The target is peptidase S14 from Alphaproteobacteria.

Target sequence: MVVELSTLGGDPEVARMMGEDIRFHSELSAERRFVFLGKAAIYSAGATFMSFFARGNRYLTRGTRLMIHERKLCKTLEINGPLTTCIASVKATLHEIEHSIAIQNEGFENLIAGSSVTMDEVLRRAPENWYLEAQEAKTLGLIEGVI

Starting binder sequence: GVRRTLRRYARAIRRAYRRGDYEGAFRLLNEALMYIYDNVSPEDRRRITLRLAWGEDDDDDDFDFSITMR

Predicted complex (target, then binder):
């Protein structure tokens, strides 16, 4: 079964939810083979979605660009109330950030598994927005082929 | 038939996502994949394509989903 995607980004949690459906079903039976085909752009959450496919089943069309970037948190924190409540609020926000980093790192590990890209490299380049041509992605081993 | 059922799933997934019901869209995708496994032969599954497109922003109308069988 082929799954075609084109995206300039999107919600990373939706990408993870849909990616988990793909992975879950692919693991239930060897007969459920899912091939990822990225077209035009696979940015941000699109790269996250692609990471749920086996590396050997990932393809990009010749003109497609891949972009990997660090997850962004946009949150306004109001410190208003008793002092112990203020501390709890700050700690809750810290725990949310730590949890988001852990999820991001898991996604990066899934993305780079079987490639020549190291976690150190992806963590260094993602904050700057890491754009890759389809052939570069193939050469690094992030995808199986270019069509 | 199978093609009609797949189109109904694709419409339902698209509608759920566009109204912000992401858990519903996730559940419907799982149901569609289960339906395919239970009702489509391994040979015919190679003819099925899931097409997804979504935009950068929160505009749910930019989400598109289709299931086709060649």
């Amino acid at each position: 079964m082929v799954v075609e995607l084109s995206t300039l980004g999107g919600d990373p949690e939706v990408a993870r939810m849909m990616g988990e459906d793909i992975r879950f079903h692919s693991e239930l039976s060897a007969e459920r083979r899912f091939v990822f085909l990225g077209k035009a752009a696979i940015y941000s959450a699109g790269a996250t979605f692609m990471s749920f496919f086996a590396r050997g089943n990932r393809y990009l069309t010749r003109g497609t660009r891949l972009m990997i970037h660090e997850r962004k948190l946009c949150k306004t924190l109001e410190i208003n109330g008793p002092l112990t409540t203020c501390i709890a609020s700050v700690k809750a926000t810290l725990h949310e950030i730590e949890h988001s980093i852990a999820i991001q790192n898991e996604g990066f590990e899934n993305l780079i598994a079987g490639s020549s890209v190291t976690m150190d490299e992806v963590l260094r380049r993602a904050p700057e927005n890491w754009y890759l041509e389809a052939q570069e992605a193939k050469t690094l081993g992030l995808i199986e082929g270019v069509i | 038939g199978v093609r009609r059922t797949l189109r109904r799933y694709a419409r339902a997934i698209r509608r759920a996502y566009r109204r912000g019901d992401y858990e519903g869209a996730f559940r419907l995708l799982n149901e569609a994949l289960m339906y395919i496994y239970d009702n489509v032969s391994p040979e015919d599954r190679r003819r099925i394509t899931l097409r997804l497109a979504w935009g950068e922003d929160d505009d749910d109308d930019d989400f598109d989903f289709s299931i086709t069988m060649r």

All structures and binding outcomes here are a model's in silico predictions, not measurements.

## Design 1

What happens when the binder takes Y37H in its second helix, A53G in its strand and G55W in the following loop?

Prediction: The design underperforms the starting sequence in silico and has no reliable bound structure. Originally, Y37 rests against target R32, A53 grazes target L5 and S6, and G55 makes a backbone hydrogen bond with target G10. Tryptophan may crowd that loop, or the new glycine may loosen the strand, but the effects cannot be separated. The starting sequence remains the parent.

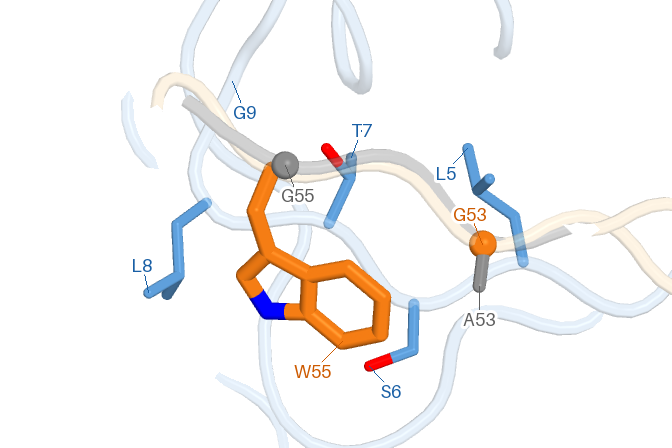
G55W and A53G near target L5, S6, T7, L8 and G9, with old side chains gray, new ones orange and target residues blue. In every panel, a dashed line is a polar contact in that particular model; the text counts only contacts that most of the models share.

## Design 2

How does the binder respond to M34F in the second helix, L50E in the strand and E56D in the loop?

Prediction: It is predicted to bind far more weakly, and the model cannot place it with confidence. In the parent sequence, M34 touches target H25 and E56 touches target L8. L50 lies against target M1 and V3 while its backbone pairs with V2 and E4. Burying a charge among those nonpolar side chains is a plausible cause, though not an isolated one. All three substitutions are dropped.

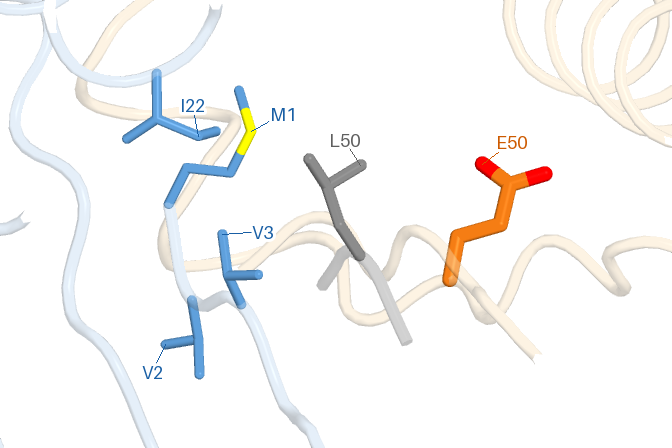
L50E, laid onto the earlier design's pose, near target M1, V2, V3 and I22.

## Design 3

What does Y37F, the removal of a hydroxyl from the second helix, do on its own?

Prediction: This design outperforms the parent sequence in silico. Tyrosine contacts only target R32, whereas phenylalanine also reaches target M1, H25 and F34. Without a polar tip to satisfy, the ring probably settles more easily against this partly nonpolar surface. Nearby, binder L33 gains target M1, while it and binder L29 lose target D21. Y37F is carried forward.

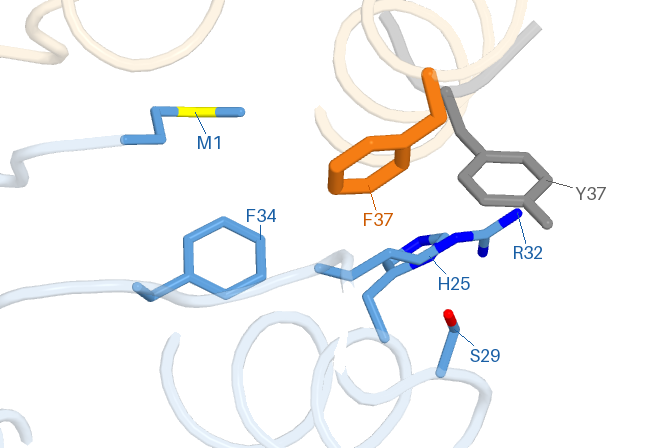
Y37F with target M1, H25, S29, R32 and F34.

## Design 4

What follows from L52H, which puts a polar ring in the strand?

Prediction: Modelled binding is far weaker. Histidine keeps leucine's backbone hydrogen bonds to target E4 and S6 and adds contact with target L5 and M18, while binder M34 loses target H25. The added contact is with nonpolar groups, which probably cannot repay the cost of stripping water from histidine's nitrogens. The parent sequence keeps L52.

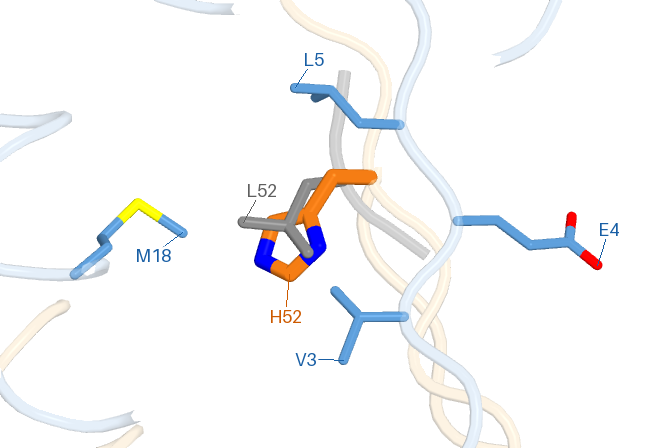
L52H with target V3, E4, L5 and M18.

## Design 5

And if L29F places an aromatic ring in the second helix?

Prediction: The design is predicted to bind more tightly. Leucine touches target M18, and phenylalanine spans both M18 and D21. Binder F26 trades target D21 for V14 and M18, and binder R45 gains a hydrogen bond to the backbone of target E31. The broader ring seems to cover the target helix more fully. L29F joins the parent sequence.

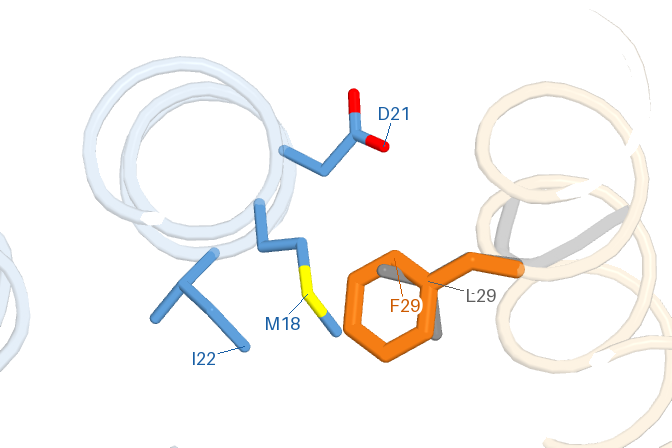
L29F with target M18, D21 and I22.

## Design 6

How does L50M, a more flexible side chain in the strand, compare?

Prediction: The two sequences perform about equally in silico. Like leucine, methionine sits against target M1 and V3 and pairs through its backbone with V2 and E4, although binder L52 loses contact with target F49. The site appears to accept different nonpolar shapes. L50M is not retained.

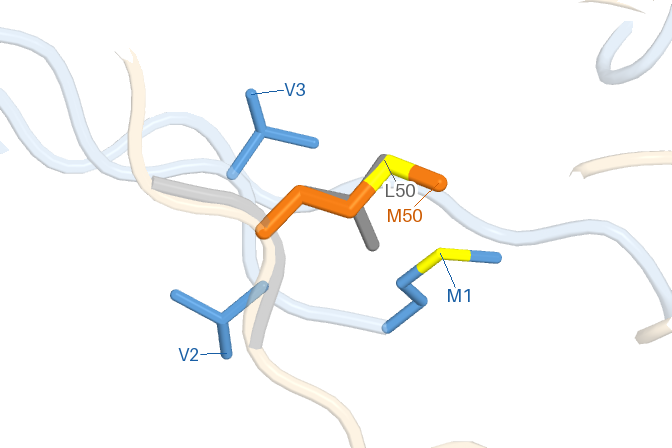
L50M with target M1, V2 and V3.

## Design 7

What comes of combining L33M in the second helix with R51Q and W54I in the strand?

Prediction: The design underperforms by a wide margin in silico, and its placement is uncertain. In the parent sequence, L33 contacts target H25 and F34, R51 forms a salt bridge with target E4, and W54 covers target L5, T7, V14, A15 and F49. Glutamine has no charge for that bridge, and isoleucine is much smaller than tryptophan, so either could contribute. None of the three is kept.

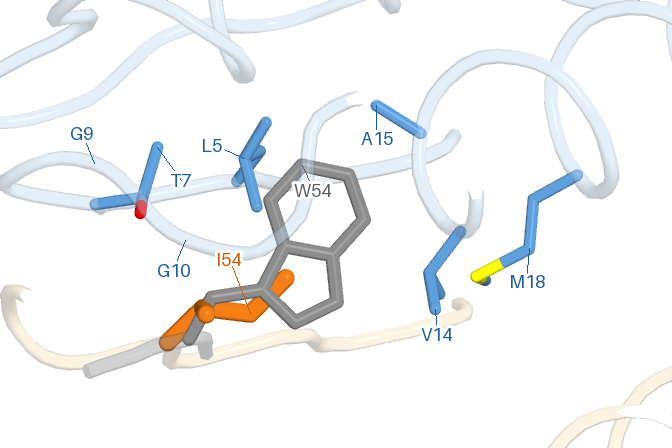
W54I with target L5, T7, G9, G10, V14, A15 and M18.

## Design 8

Where do I48S and R51E in the strand, with E56T in the loop, leave the binder?

Prediction: Weaker binding is expected. Serine preserves the backbone bond to target V2 but gives up isoleucine's contact with target M1. E51 replaces the salt bridge to target E4 with like charges close together, and T56 leaves target L8 and only brushes G10. Binder L52 also loses its backbone bond to target S6. Lost packing and repulsion may both matter, despite some new contacts elsewhere. The parent sequence stands.

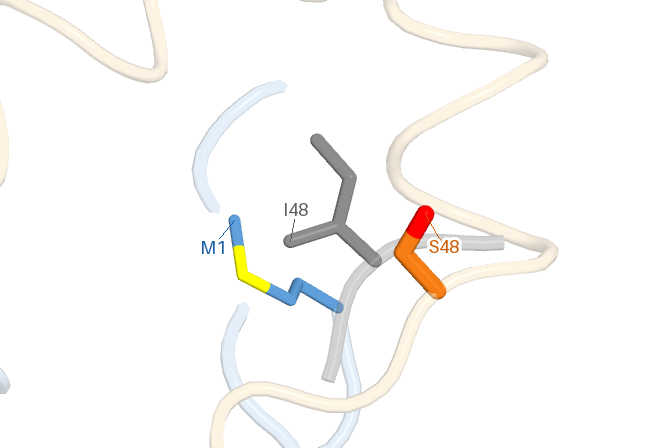
I48S with target M1.

## Design 9

What about N30R in the second helix, P42Y in the third and W54T in the strand?

Prediction: This combination underperforms in silico. R30 loses asparagine's hydrogen bond to target H25 and scarcely reaches D21, while Y42 contacts target E31 just as proline does. T54 hydrogen-bonds to target S6 and T7 but gives up tryptophan's packing, including that with L5, V14, A15 and F49. As in design 7, shrinking residue 54 is a likely but unisolated cause. The substitutions are discarded.

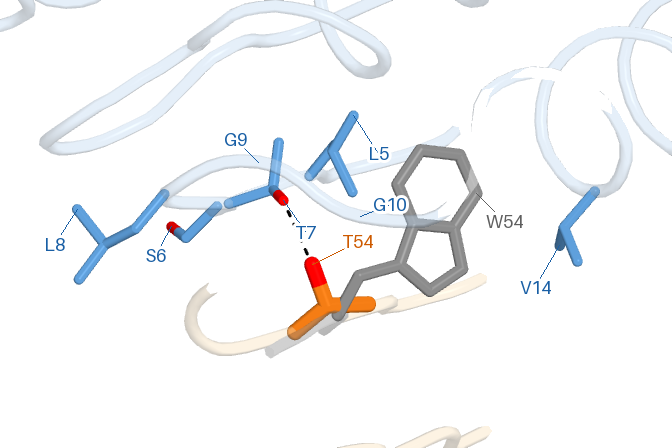
W54T with target L5, S6, T7, L8, G9, G10 and V14.

## Design 10

What is the effect of R45W in the third helix together with L50I and L52I in the strand?

Prediction: Tighter binding is predicted. R45's hydrogen bond to the backbone of target E31 gives way to W45 lying against target M1, R32 and F34, with hydrogen bonds to the backbones of M1 and R33. I50 keeps leucine's contacts. I52 retains the strand pairing and target F49, and exchanges M18 for L5. Tryptophan's wider reach and isoleucine's preference for strands could each help, so the credit is shared. All three enter the parent sequence.

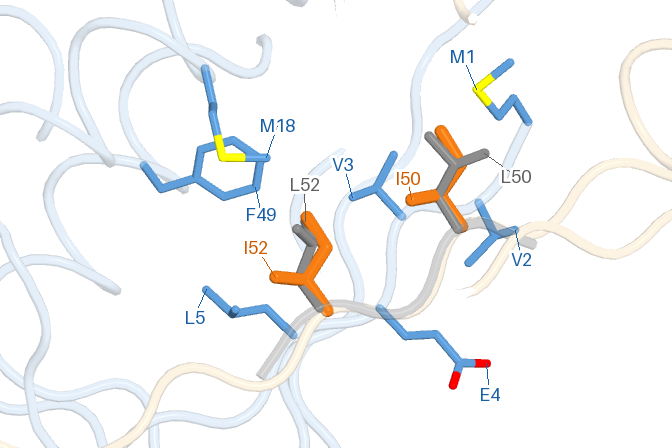
L52I and L50I with target M1, V2, V3, E4, L5, M18 and F49.

## Design 11

Does moving a side-chain branch in the strand, with I48L, matter?

Prediction: Computed binding is essentially unchanged. Both residues touch target M1 and make the backbone bond to V2, so the branch's position seems unimportant. Binder M34 loses target H25 at no evident cost. The parent sequence keeps I48.

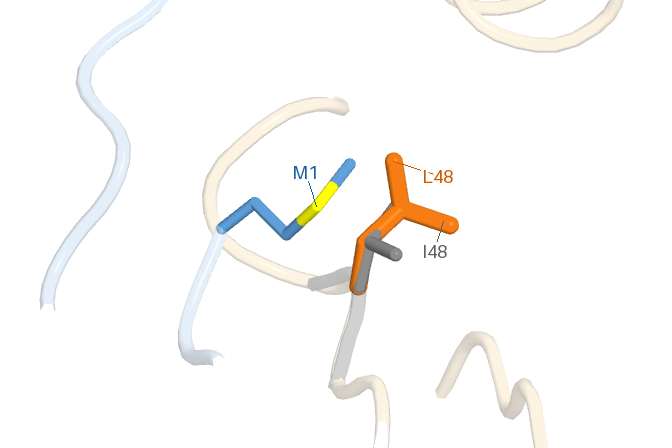
I48L with target M1.

## Design 12

What if E56P stiffens the loop after the strand?

Prediction: The design is level with the parent sequence in silico. Proline gives up glutamate's contact with target L8 and just skims G9. Binder D57 gains contact with target G10 and a hydrogen bond to the backbone of D11, while binder M34 loses target H25. These shifts may offset one another. E56P is set aside.

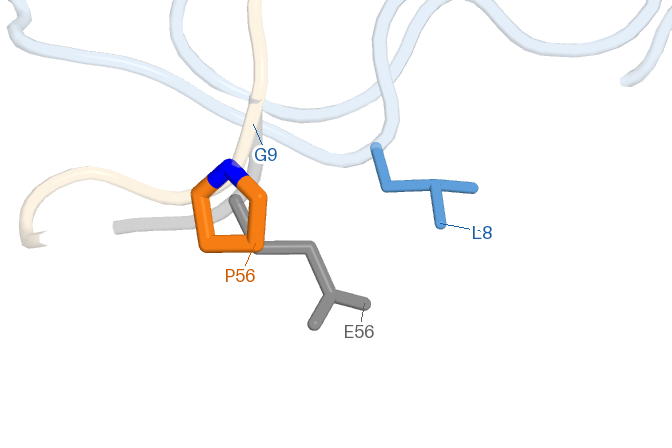
E56P with target L8 and G9.

## Design 13

How does the binder fare with N30D in the second helix, R46H in the third and I48V in the strand?

Prediction: It outperforms the parent sequence in silico. D30 loses the hydrogen bond to target H25 and puts a negative charge beside target D21, which would normally be unfavorable. Residue 46 hardly reaches target M1 in either form, and V48 preserves isoleucine's contacts. Elsewhere, binder Y22, F26 and F37 gain target V14, D21 and H25 respectively, while binder F26 and W54 lose V14. The contacts do not clearly explain the gain. All three substitutions are carried forward.

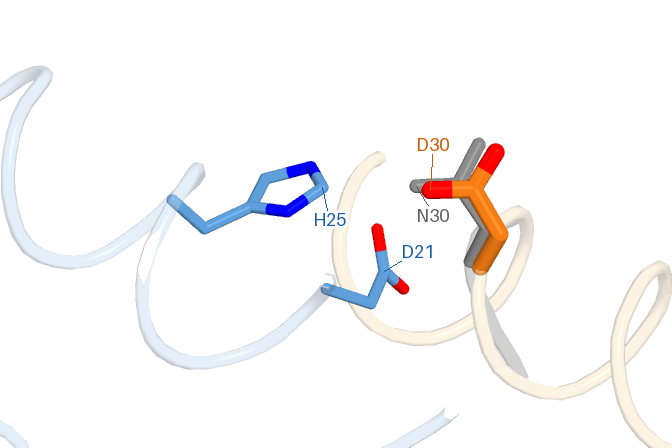
N30D with target D21 and H25.

## Design 14

What happens when F26Y, L33I and F37L reshape the second helix together?

Prediction: Modelled binding stays about the same. Y26 holds target M17 and D21 but loses M18. I33 keeps target H25 and swaps D21 and I22 for F34. L37 still touches target H25 but drops the ring's packing with L28, S29, R32 and F34. New hydrogen bonds may compensate, from the backbones of binder L37 and V40 to target R32 and from binder D30 to target H25. The parent sequence is retained.

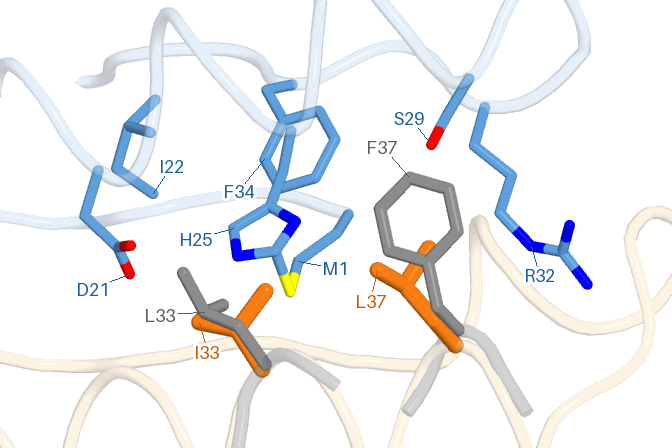
F37L and L33I with target M1, D21, I22, H25, S29, R32 and F34.

## Design 15

What do V48L in the strand and E56P and D57E in the loop add up to?

Prediction: No clear difference emerges in silico. L48 matches valine's contacts with target M1 and V2, and residue 56 remains at the fringe of the interface. E57 reaches target G10 and P12 more fully than aspartate, but brings its charge close to target D11, perhaps cancelling any benefit. None is adopted.

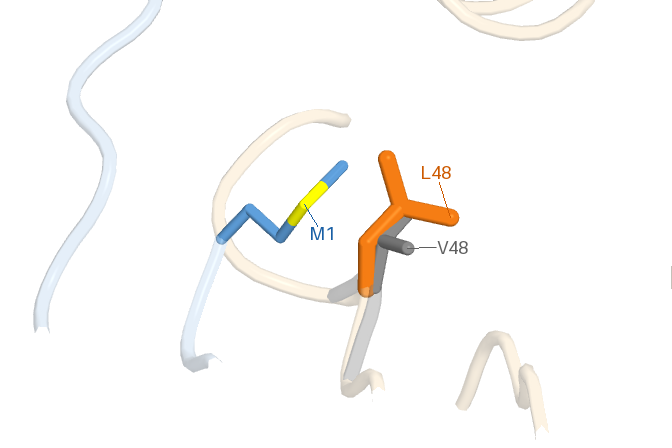
V48L with target M1.

## Design 16

Suppose V48L and D57E come with G55P in the loop: what then?

Prediction: The design is expected to bind about as well as the parent sequence. Proline has no amide hydrogen to donate, and glycine's backbone bond to target G10 disappears, suggesting that this bond is dispensable here. L48 behaves like valine, E57 again sits near the like charge of target D11, and binder W54 regains target V14. The parent sequence is unaltered.

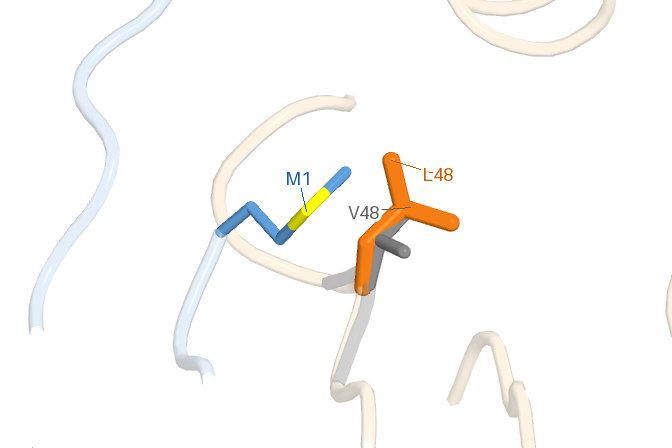
V48L with target M1.

## Design 17

And with V48L and D57E alongside F26Y in the second helix?

Prediction: The result is comparable to the parent sequence in silico. Y26 again keeps target M17 and D21 while losing M18, so either ring seems to serve. L48 preserves valine's contacts, E57 touches target P12, and binder Y17 gains a hydrogen bond to the backbone of target D11. These substitutions are not carried forward.

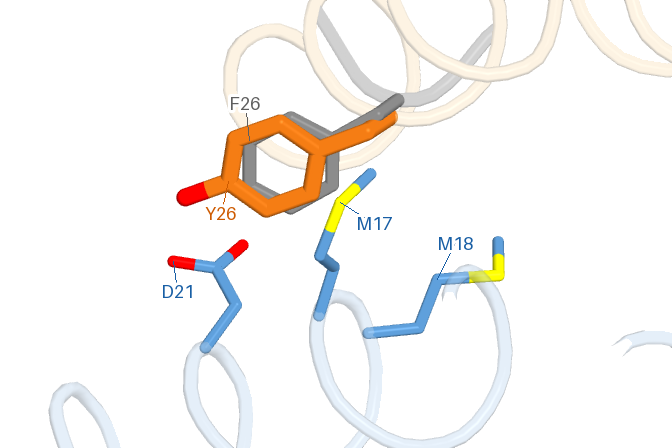
F26Y with target M17, M18 and D21.

## Design 18

What does the strand substitution V48L do alone?

Prediction: Predicted binding holds steady. Leucine, like valine, contacts target M1 and pairs with the backbone of V2, while binder L33 loses target I22. The extra carbon appears to offer nothing, and V48 stays.

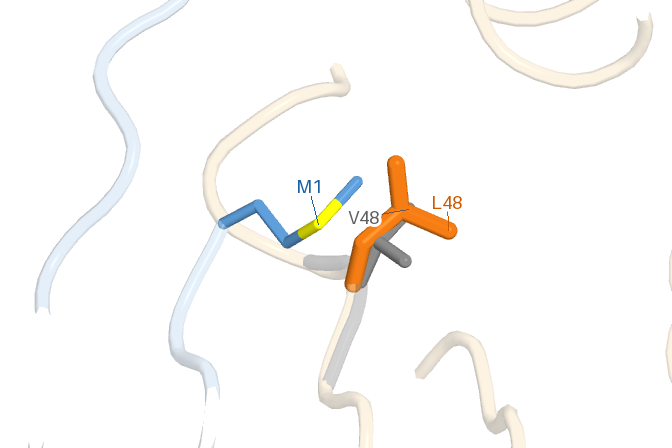
V48L with target M1.

## What the predictions favor

Design 13 is the best overall. It carries L29F, N30D, Y37F, R45W, R46H, I48V, L50I and L52I, has a confidently modelled interface, and is predicted to bind far more tightly than the starting binder.

Final binder sequence: GVRRTLRRYARAIRRAYRRGDYEGAFRLFDEALMYIFDNVSPEDWHRVTIRIAWGEDDDDDDFDFSITMR

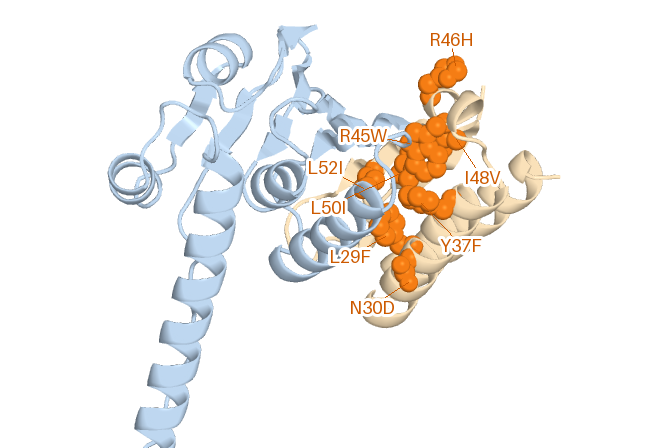
The whole final complex, with the target pale blue, the binder pale orange and side chains that differ from the start shown as orange spheres.

The predictions favor a binder strand that pairs with the target backbone at V2, E4 and S6 and turns nonpolar side chains toward M1, V3, L5 and F49. Valine, isoleucine or leucine suits binder position 48, leucine, methionine or isoleucine suits 50, and leucine or isoleucine suits 52. Binder R51 complements target E4, and binder W54 fills the space around target L5, A15 and F49.

On the binder's helices, the predictions favor F29 against target M18, D21 and I22, an aromatic ring at 26 and an aliphatic side chain at 33. F37 is preferred to tyrosine near target H25, R32 and F34, though leucine is tolerated in one combination. W45 covers target M1, R32 and F34, but its benefit is seen only alongside other substitutions. Binder loop positions 55 to 57 accept several changes without predicted gain.

The clearest thing to avoid is histidine at binder position 52. On the weaker evidence of combined substitutions, the predictions also disfavor polar or charged side chains at 48 and 50, loss of the positive charge at 51, a smaller residue at 54 and tryptophan at 55.